Mutating a minibinder against a DUF5615 domain protein

The target is a DUF5615 domain-containing protein from the Patescibacteria group.

Target sequence: MTLFLLDENLSPHLAIWLRHLGYAAKVARETNLKGRSDEDVVRWAQKHKAVILTSDLDFGEFFYGKSLGAFGVIILRSRSQGIDSFKKILKTLHAGKVLKDKRLISSLLVADENNYRWRKFNIE

Starting binder sequence: SLSEKEKKEKFKEILELVAEIEKLKAEGKMDKYDQKYADELIEIVYEPGVEEFLVELYDMIKELVDKVKKENANQ

Here is the predicted structure of the unmutated complex.
Amino acid sequence: MTLFLLDENLSPHLAIWLRHLGYAAKVARETNLKGRSDEDVVRWAQKHKAVILTSDLDFGEFFYGKSLGAFGVIILRSRSQGIDSFKKILKTLHAGKVLKDKRLISSLLVADENNYRWRKFNIE
Amino acid sequence: SLSEKEKKEKFKEILELVAEIEKLKAEGKMDKYDQKYADELIEIVYEPGVEEFLVELYDMIKELVDKVKKENANQ
């Protein structure tokens, strides 16, 4: 079962909701990542085969830059940055069975309330 | 889902964990990151509709309390 690691900027409500839906979810603050850089979050996710859940576009730069190797991340894009908007995005991904896809651990997914775009990690 | 009796029991257990958090804070045993996370979880305890998520909320608060106690015991 895929573990989701919520970045420190996301509300714990999302972790509670994901757990209620039957997914494994942790927030970065409850791990040894509190106060750590985004690079440390990526390395933790790689070690634990977790998919990062975040609203921080900087994870896209790490993904495309390839400096840290393959990792999985879902970037939630919402104008409001509100919990209801993020829940709606996750509901859509859940209904589409995207959250169960094992390819997530080596993919970048950028999603908003209406759409998502999927990129697999490429060596070249 | 939980019965009404089970919801009352789980909520009581959550309040006991909240009291434990307040004790750990007063003893200086929580760093600023753990305090912020604890405060976020405690805020959820008092929100309308929480009764549908009591198991998940309990588990997350207990995980935090257990982590903090483990870290202090390893000093």

Every structure and outcome here is a computed view of the interface, and none comes from the bench.

1. Against the target, the mutant with Y to D at position 33 is predicted to perform worse than the incumbent, the starting design. The tyrosine, in the binder's second helix, lies against the target's loop residues K34 and G35. Aspartate only grazes the target's R29 and K34, so a complementary charge seems a poor substitute for the ring.

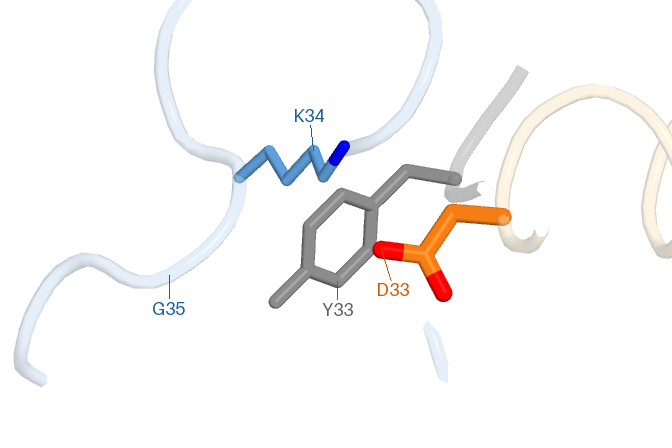
Y to D at position 33 near target K34 and G35, with the old side chain gray, the new one orange and target residues blue. In every panel, a dashed line is a polar contact in that particular model; only those that persist from model to model count as bonds in the text.

2. The call for K to E at position 67 is that predicted binding is up. This third-helix lysine rests on the target's E30 but sits near the like charge of its K34. Glutamate merely brushes the target's R29, so relief of repulsion is the likely benefit. The binder's Y33 also gains a hydrogen bond to target E8, and its D34 a salt bridge to R29, while its E63 loses one to R19. This becomes the incumbent.

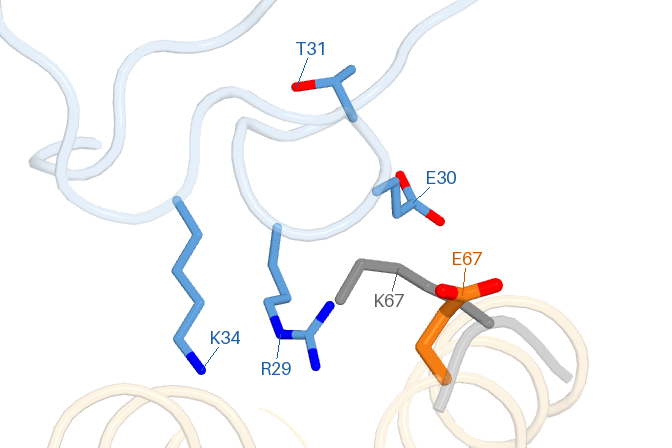
K to E at position 67, with target R29, E30, T31 and K34.

3. With V to N at position 68, the modelled interaction is weakened. Both side chains just skim the target's R29, but the binder's L64 and E71 lose their hold on that arginine. Asparagine is a poor helix former and may unsettle this stretch.

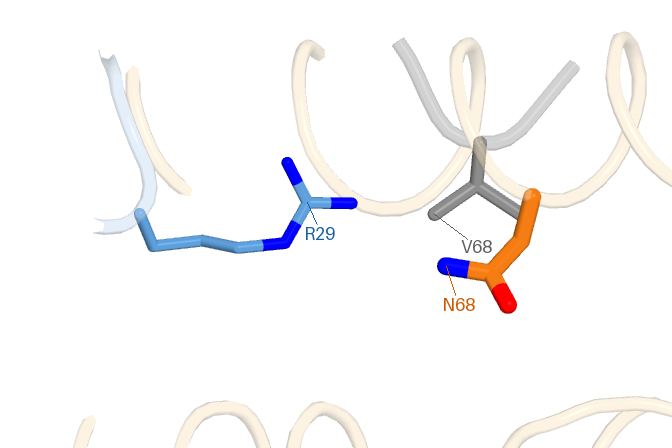
V to N at position 68 beside target R29.

4. The mutant with V to P at position 55 and E to N at position 63 is predicted to outperform the incumbent. Position 55 has no stable target contact either way. At 63, a glutamate near the target's E30 becomes a neutral amide grazing R29 and E30, and the binder's M60 picks up target P12. Removing a like charge may help, but the two mutations cannot be separated. Both are carried forward.

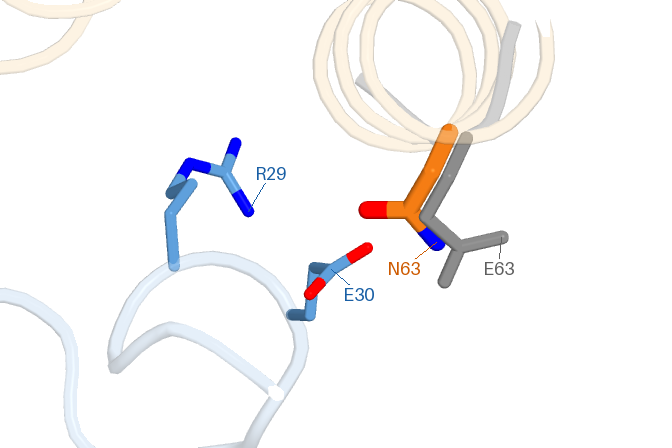
E to N at position 63, with target R29 and E30.

5. For I to M at position 44, predicted binding is sharply down. Isoleucine, in the second helix, fits against the target's P12, H13 and I16. Methionine keeps the last two but misses P12, and the bond from binder Y33 to target E8 goes too. The patch appears to care about shape as well as hydrophobicity.

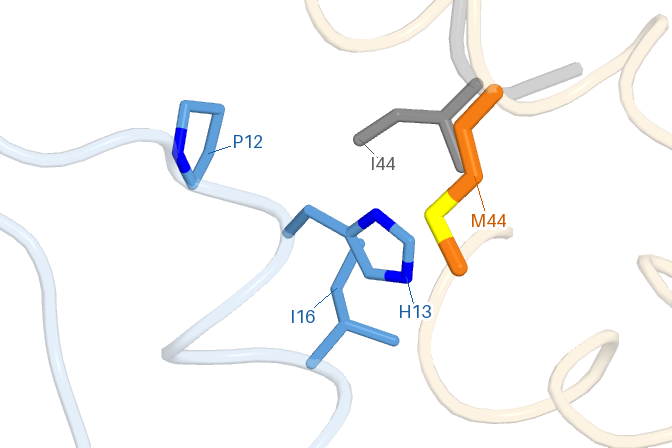
I to M at position 44 against target P12, H13 and I16.

6. In the mutant with F to H at position 53, the modelled interaction is greatly weakened. The third-helix phenylalanine covers I16, W17 and H20 on a target helix. Histidine, smaller and more polar, no longer reaches W17, and several contacts elsewhere fall away. This surface probably needs the larger nonpolar ring.

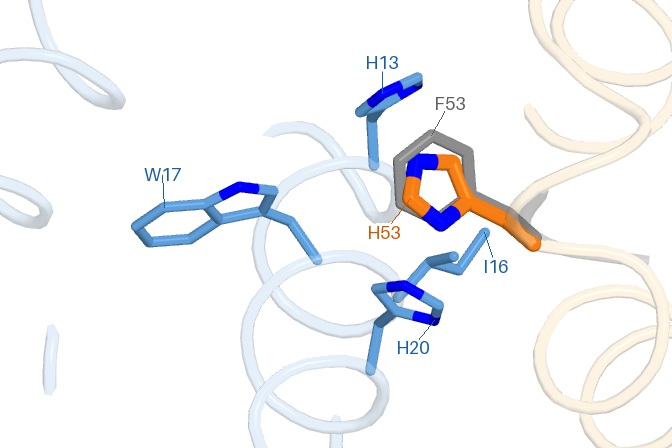
F to H at position 53, with target H13, I16, W17 and H20.

7. The mutant with Y to R at position 33 is predicted to perform far worse than the incumbent. By now the tyrosine hydrogen-bonds to the target's E8 and nestles against E8, R29 and K34. Arginine makes a salt bridge to E8 but gives up that packing. Neither charge replaces the ring, which suggests that packing is what counts here.

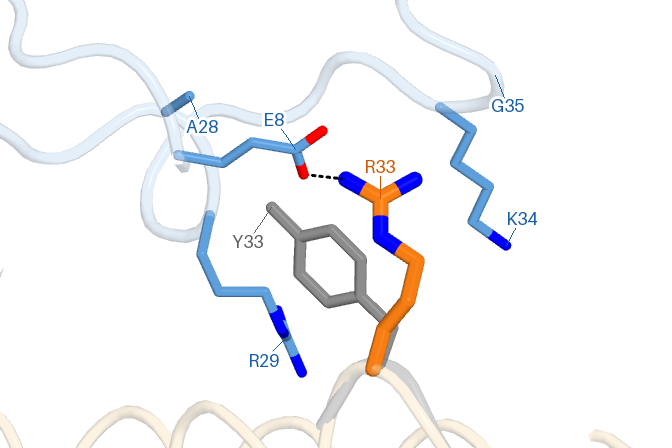
Y to R at position 33 among target E8, A28, R29, K34 and G35.

8. The call for L to N at position 41 with E to D at position 71 is a steep fall in predicted binding. In the incumbent, the leucine sits on the target's P12 and the glutamate bridges its R29 and K34. The mutant cannot be placed reliably on the target. Lost hydrophobic contact, shorter reach or both could be responsible.

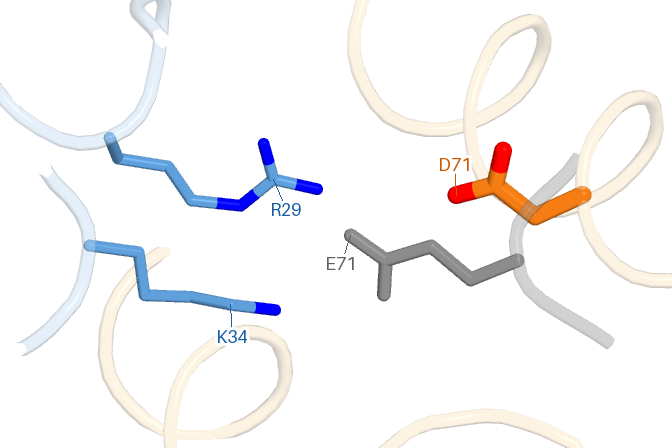
E to D at position 71, with target R29 and K34.

9. With K to E at position 70, the modelled interaction is preserved. Neither side chain makes lasting contact with the target, which probably explains why the charge reversal passes unnoticed. The incumbent keeps its lysine.

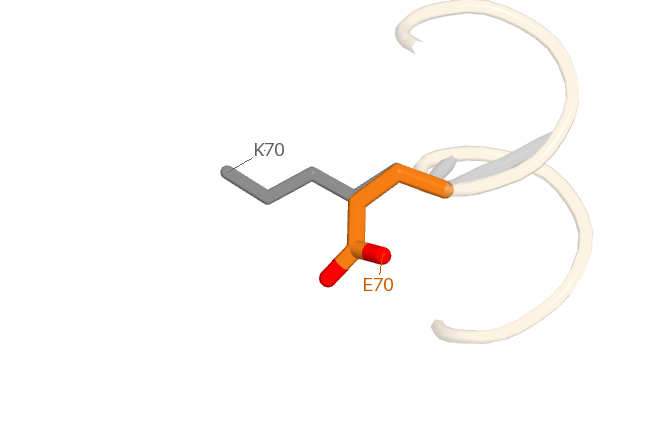
K to E at position 70, with no target residue near enough to draw.

10. The mutant with Y to H at position 37 is predicted to perform on par with the incumbent. This second-helix tyrosine lies across the target's P12, V27 and R29. Histidine loses V27, and the binder's I44 and M60 shed some contacts, but a flat ring on P12 and R29 seems to suffice. The tyrosine stays.

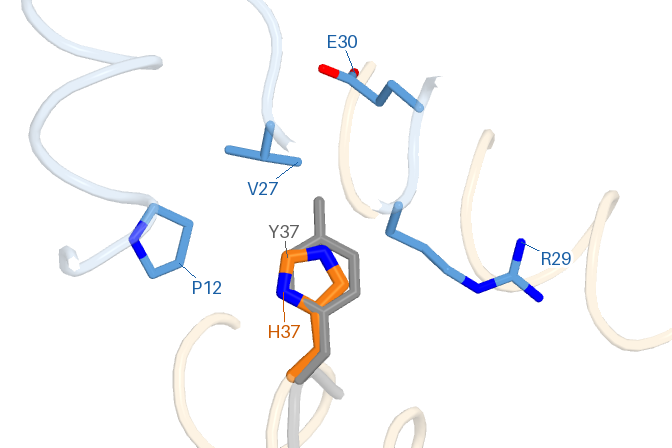
Y to H at position 37, with target P12, V27, R29 and E30.

11. For M to R at position 60, predicted binding is far down. The methionine is central, reaching from the third helix to the target's P12, A15, I16, R19, V27 and E30. With arginine, no convincing complex emerges. A positive charge on this largely nonpolar patch, next to R19, is presumably hard to accommodate.

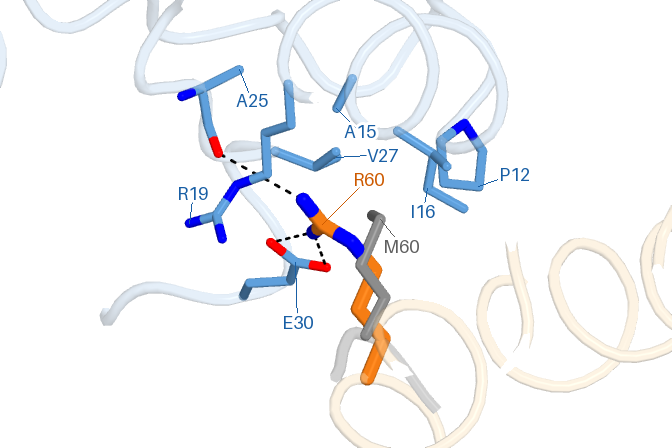
M to R at position 60 among target P12, A15, I16, R19, A25, V27 and E30.

12. With E to A at position 56 and M to Q at position 60, the modelled interaction is severely weakened. The glutamate lies along the target's I16, R19 and H20 and hydrogen-bonds to H20, which alanine's methyl cannot do. Glutamine puts a polar group in methionine's place. The binder's position becomes uncertain, consistent with a hydrophobic requirement at 60, though either mutation could be the cause.

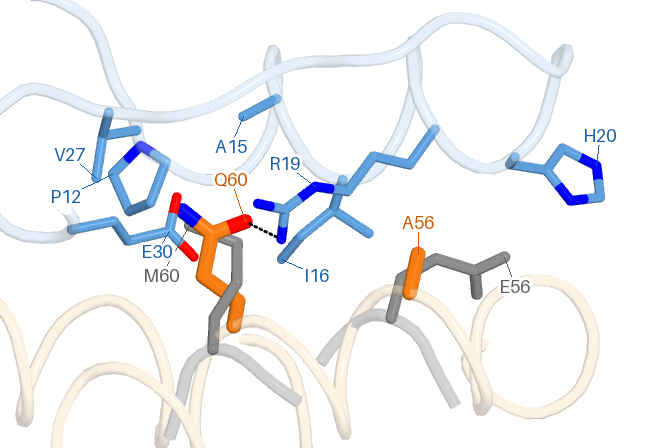
E to A at position 56 and M to Q at position 60, with target P12, A15, I16, R19, H20, V27 and E30.

13. Against the target, the mutant with D to Y at position 34 is predicted to do much worse than the incumbent. The binder's aspartate forms salt bridges with the target's R29 and K34. Tyrosine finds no consistent contact, and the binder's L64 and E71 also let go of R29. The carboxylate may hold that arginine in place for its other partners.

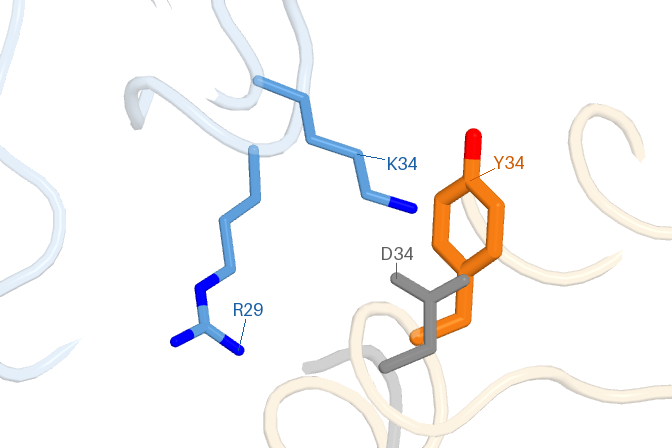
D to Y at position 34 beside target R29 and K34.

14. The call for D to E at position 34 is that predicted binding is steeply down. Glutamate keeps the bridge to the target's K34 but loses R29, which pairs with the binder's E40 instead. The neighboring Y33 loses its hydrogen bond and its packing on R29 and K34. The charge is unchanged, so the site apparently needs aspartate's short reach too.

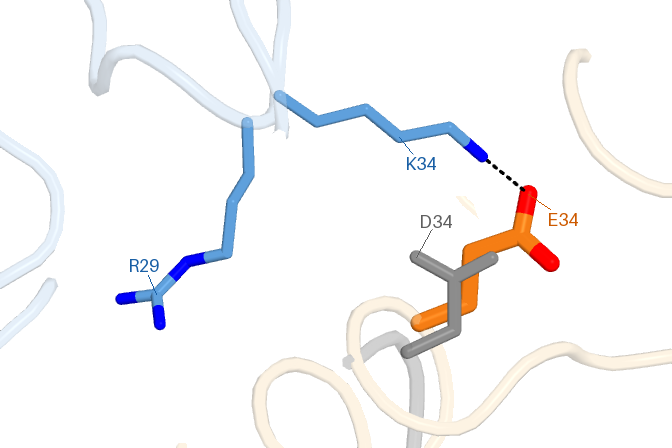
D to E at position 34, with target R29 and K34.

15. In the mutant with E to R at position 40, the modelled interaction is much weakened. The glutamate leans on the target's P12, and arginine leaves the binder without a well-defined placement. That contact alone explains little, though repulsion from the target's nearby R29 is plausible.

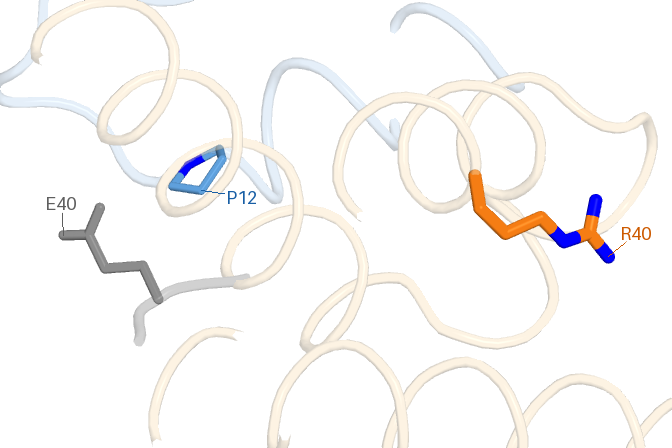
E to R at position 40 near target P12, with the mutant overlaid on the incumbent's pose.

16. The mutant with Y to E at position 37 is predicted to fall far short of the incumbent. The tyrosine's contacts with target P12, V27 and R29 give way to no dependable binding arrangement. Since histidine is tolerated, the likely trouble is losing the ring, or forcing a carboxylate against proline and valine.

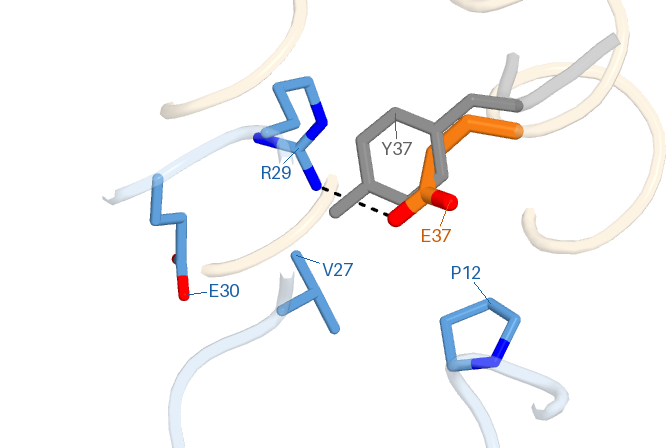
Y to E at position 37 among target P12, V27, R29 and E30.

17. For E to I at position 67, predicted binding is up. Isoleucine, like glutamate, only brushes the target's R29, and a few contacts disappear, including the bridge from binder E71 to target K34. The contacts do not explain the gain. It does suggest that the earlier benefit here came from removing lysine, with no need for an acid. This becomes the incumbent.

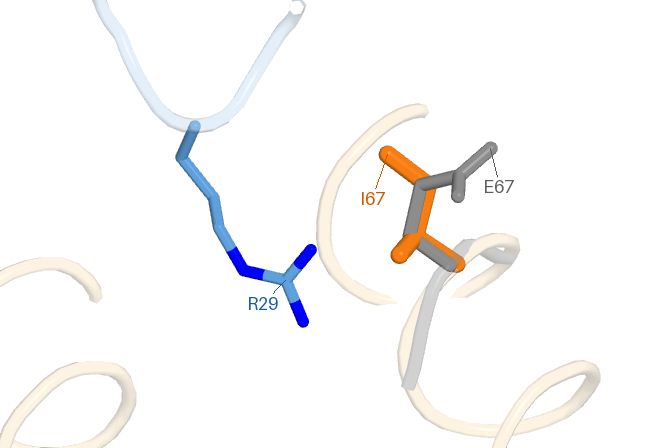
E to I at position 67 beside target R29.

18. With D to Y at position 31 and Y to S at position 33, the modelled interaction is greatly weakened. The binder's loop aspartate trades a salt bridge to target K34 for a glancing contact. Serine loses the hydrogen bond to target E8 and scarcely meets R29 and K34. This fits the other substitutions at 33, but the blame cannot be divided.

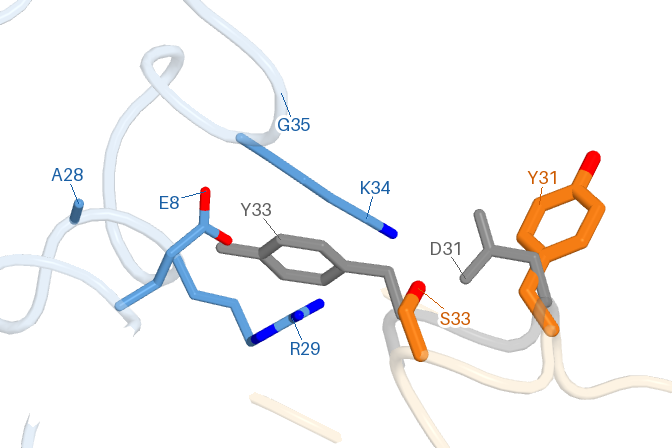
D to Y at position 31 and Y to S at position 33, with target E8, A28, R29, K34 and G35.

19. The mutant with K to W at position 36 and I to V at position 44 is predicted to perform far worse than the incumbent. The lysine only skims target E8, whereas tryptophan settles on S11, and the hydrogen bond from binder Y33 shifts to E8's backbone. Valine keeps target H13 but loses P12, as methionine does. That shared loss is suggestive, although the tryptophan may also contribute.

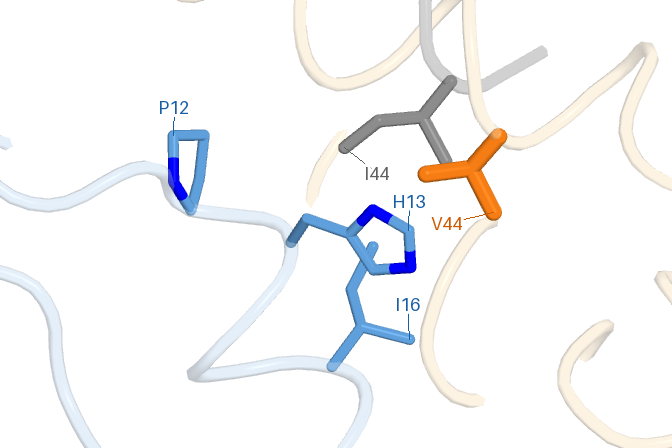
I to V at position 44, with target P12, H13 and I16.

The best design overall is mutant 17, which carries V to P at position 55, E to N at position 63 and K to I at position 67. It is predicted to bind far better than the start, with a confidently modelled interface.

Final binder sequence: SLSEKEKKEKFKEILELVAEIEKLKAEGKMDKYDQKYADELIEIVYEPGVEEFLPELYDMIKNLVDIVKKENANQ

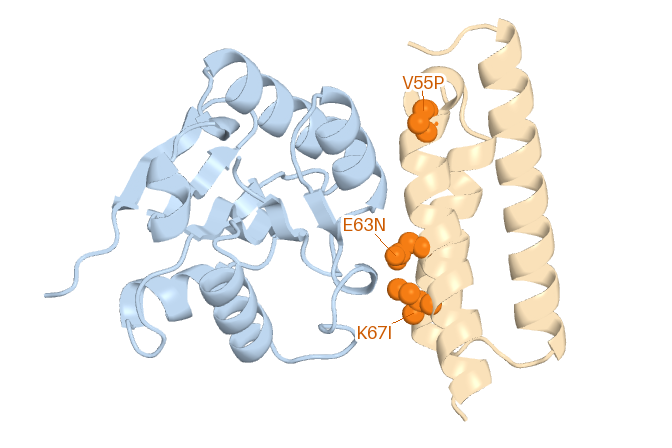
The final complex, with the target pale blue, the binder pale orange and side chains that differ from the start as orange spheres.

The predictions favor a binder that covers the target's P12-to-H20 helix and neighboring V27 with well-fitted nonpolar side chains: phenylalanine at 53, methionine at 60 and isoleucine at 44, plus a ring at 37, either tyrosine or histidine. The binder's L41 and L57 add packing and its E56 hydrogen-bonds to target H20, though none of these is tested alone.

Around the target's E8, R29 and K34, they favor tyrosine at binder position 33 and specifically aspartate at 34, with D31 and E71 supplying further salt bridges. At the edge, isoleucine does best of the residues tried at 67, valine is preferred to asparagine at 68, and 70 accepts either charge. The things to avoid are positive charge at 40, 60 or 67, losing the ring at 33 or 37, and assuming that a similar side chain will serve at 34, 44 or 53.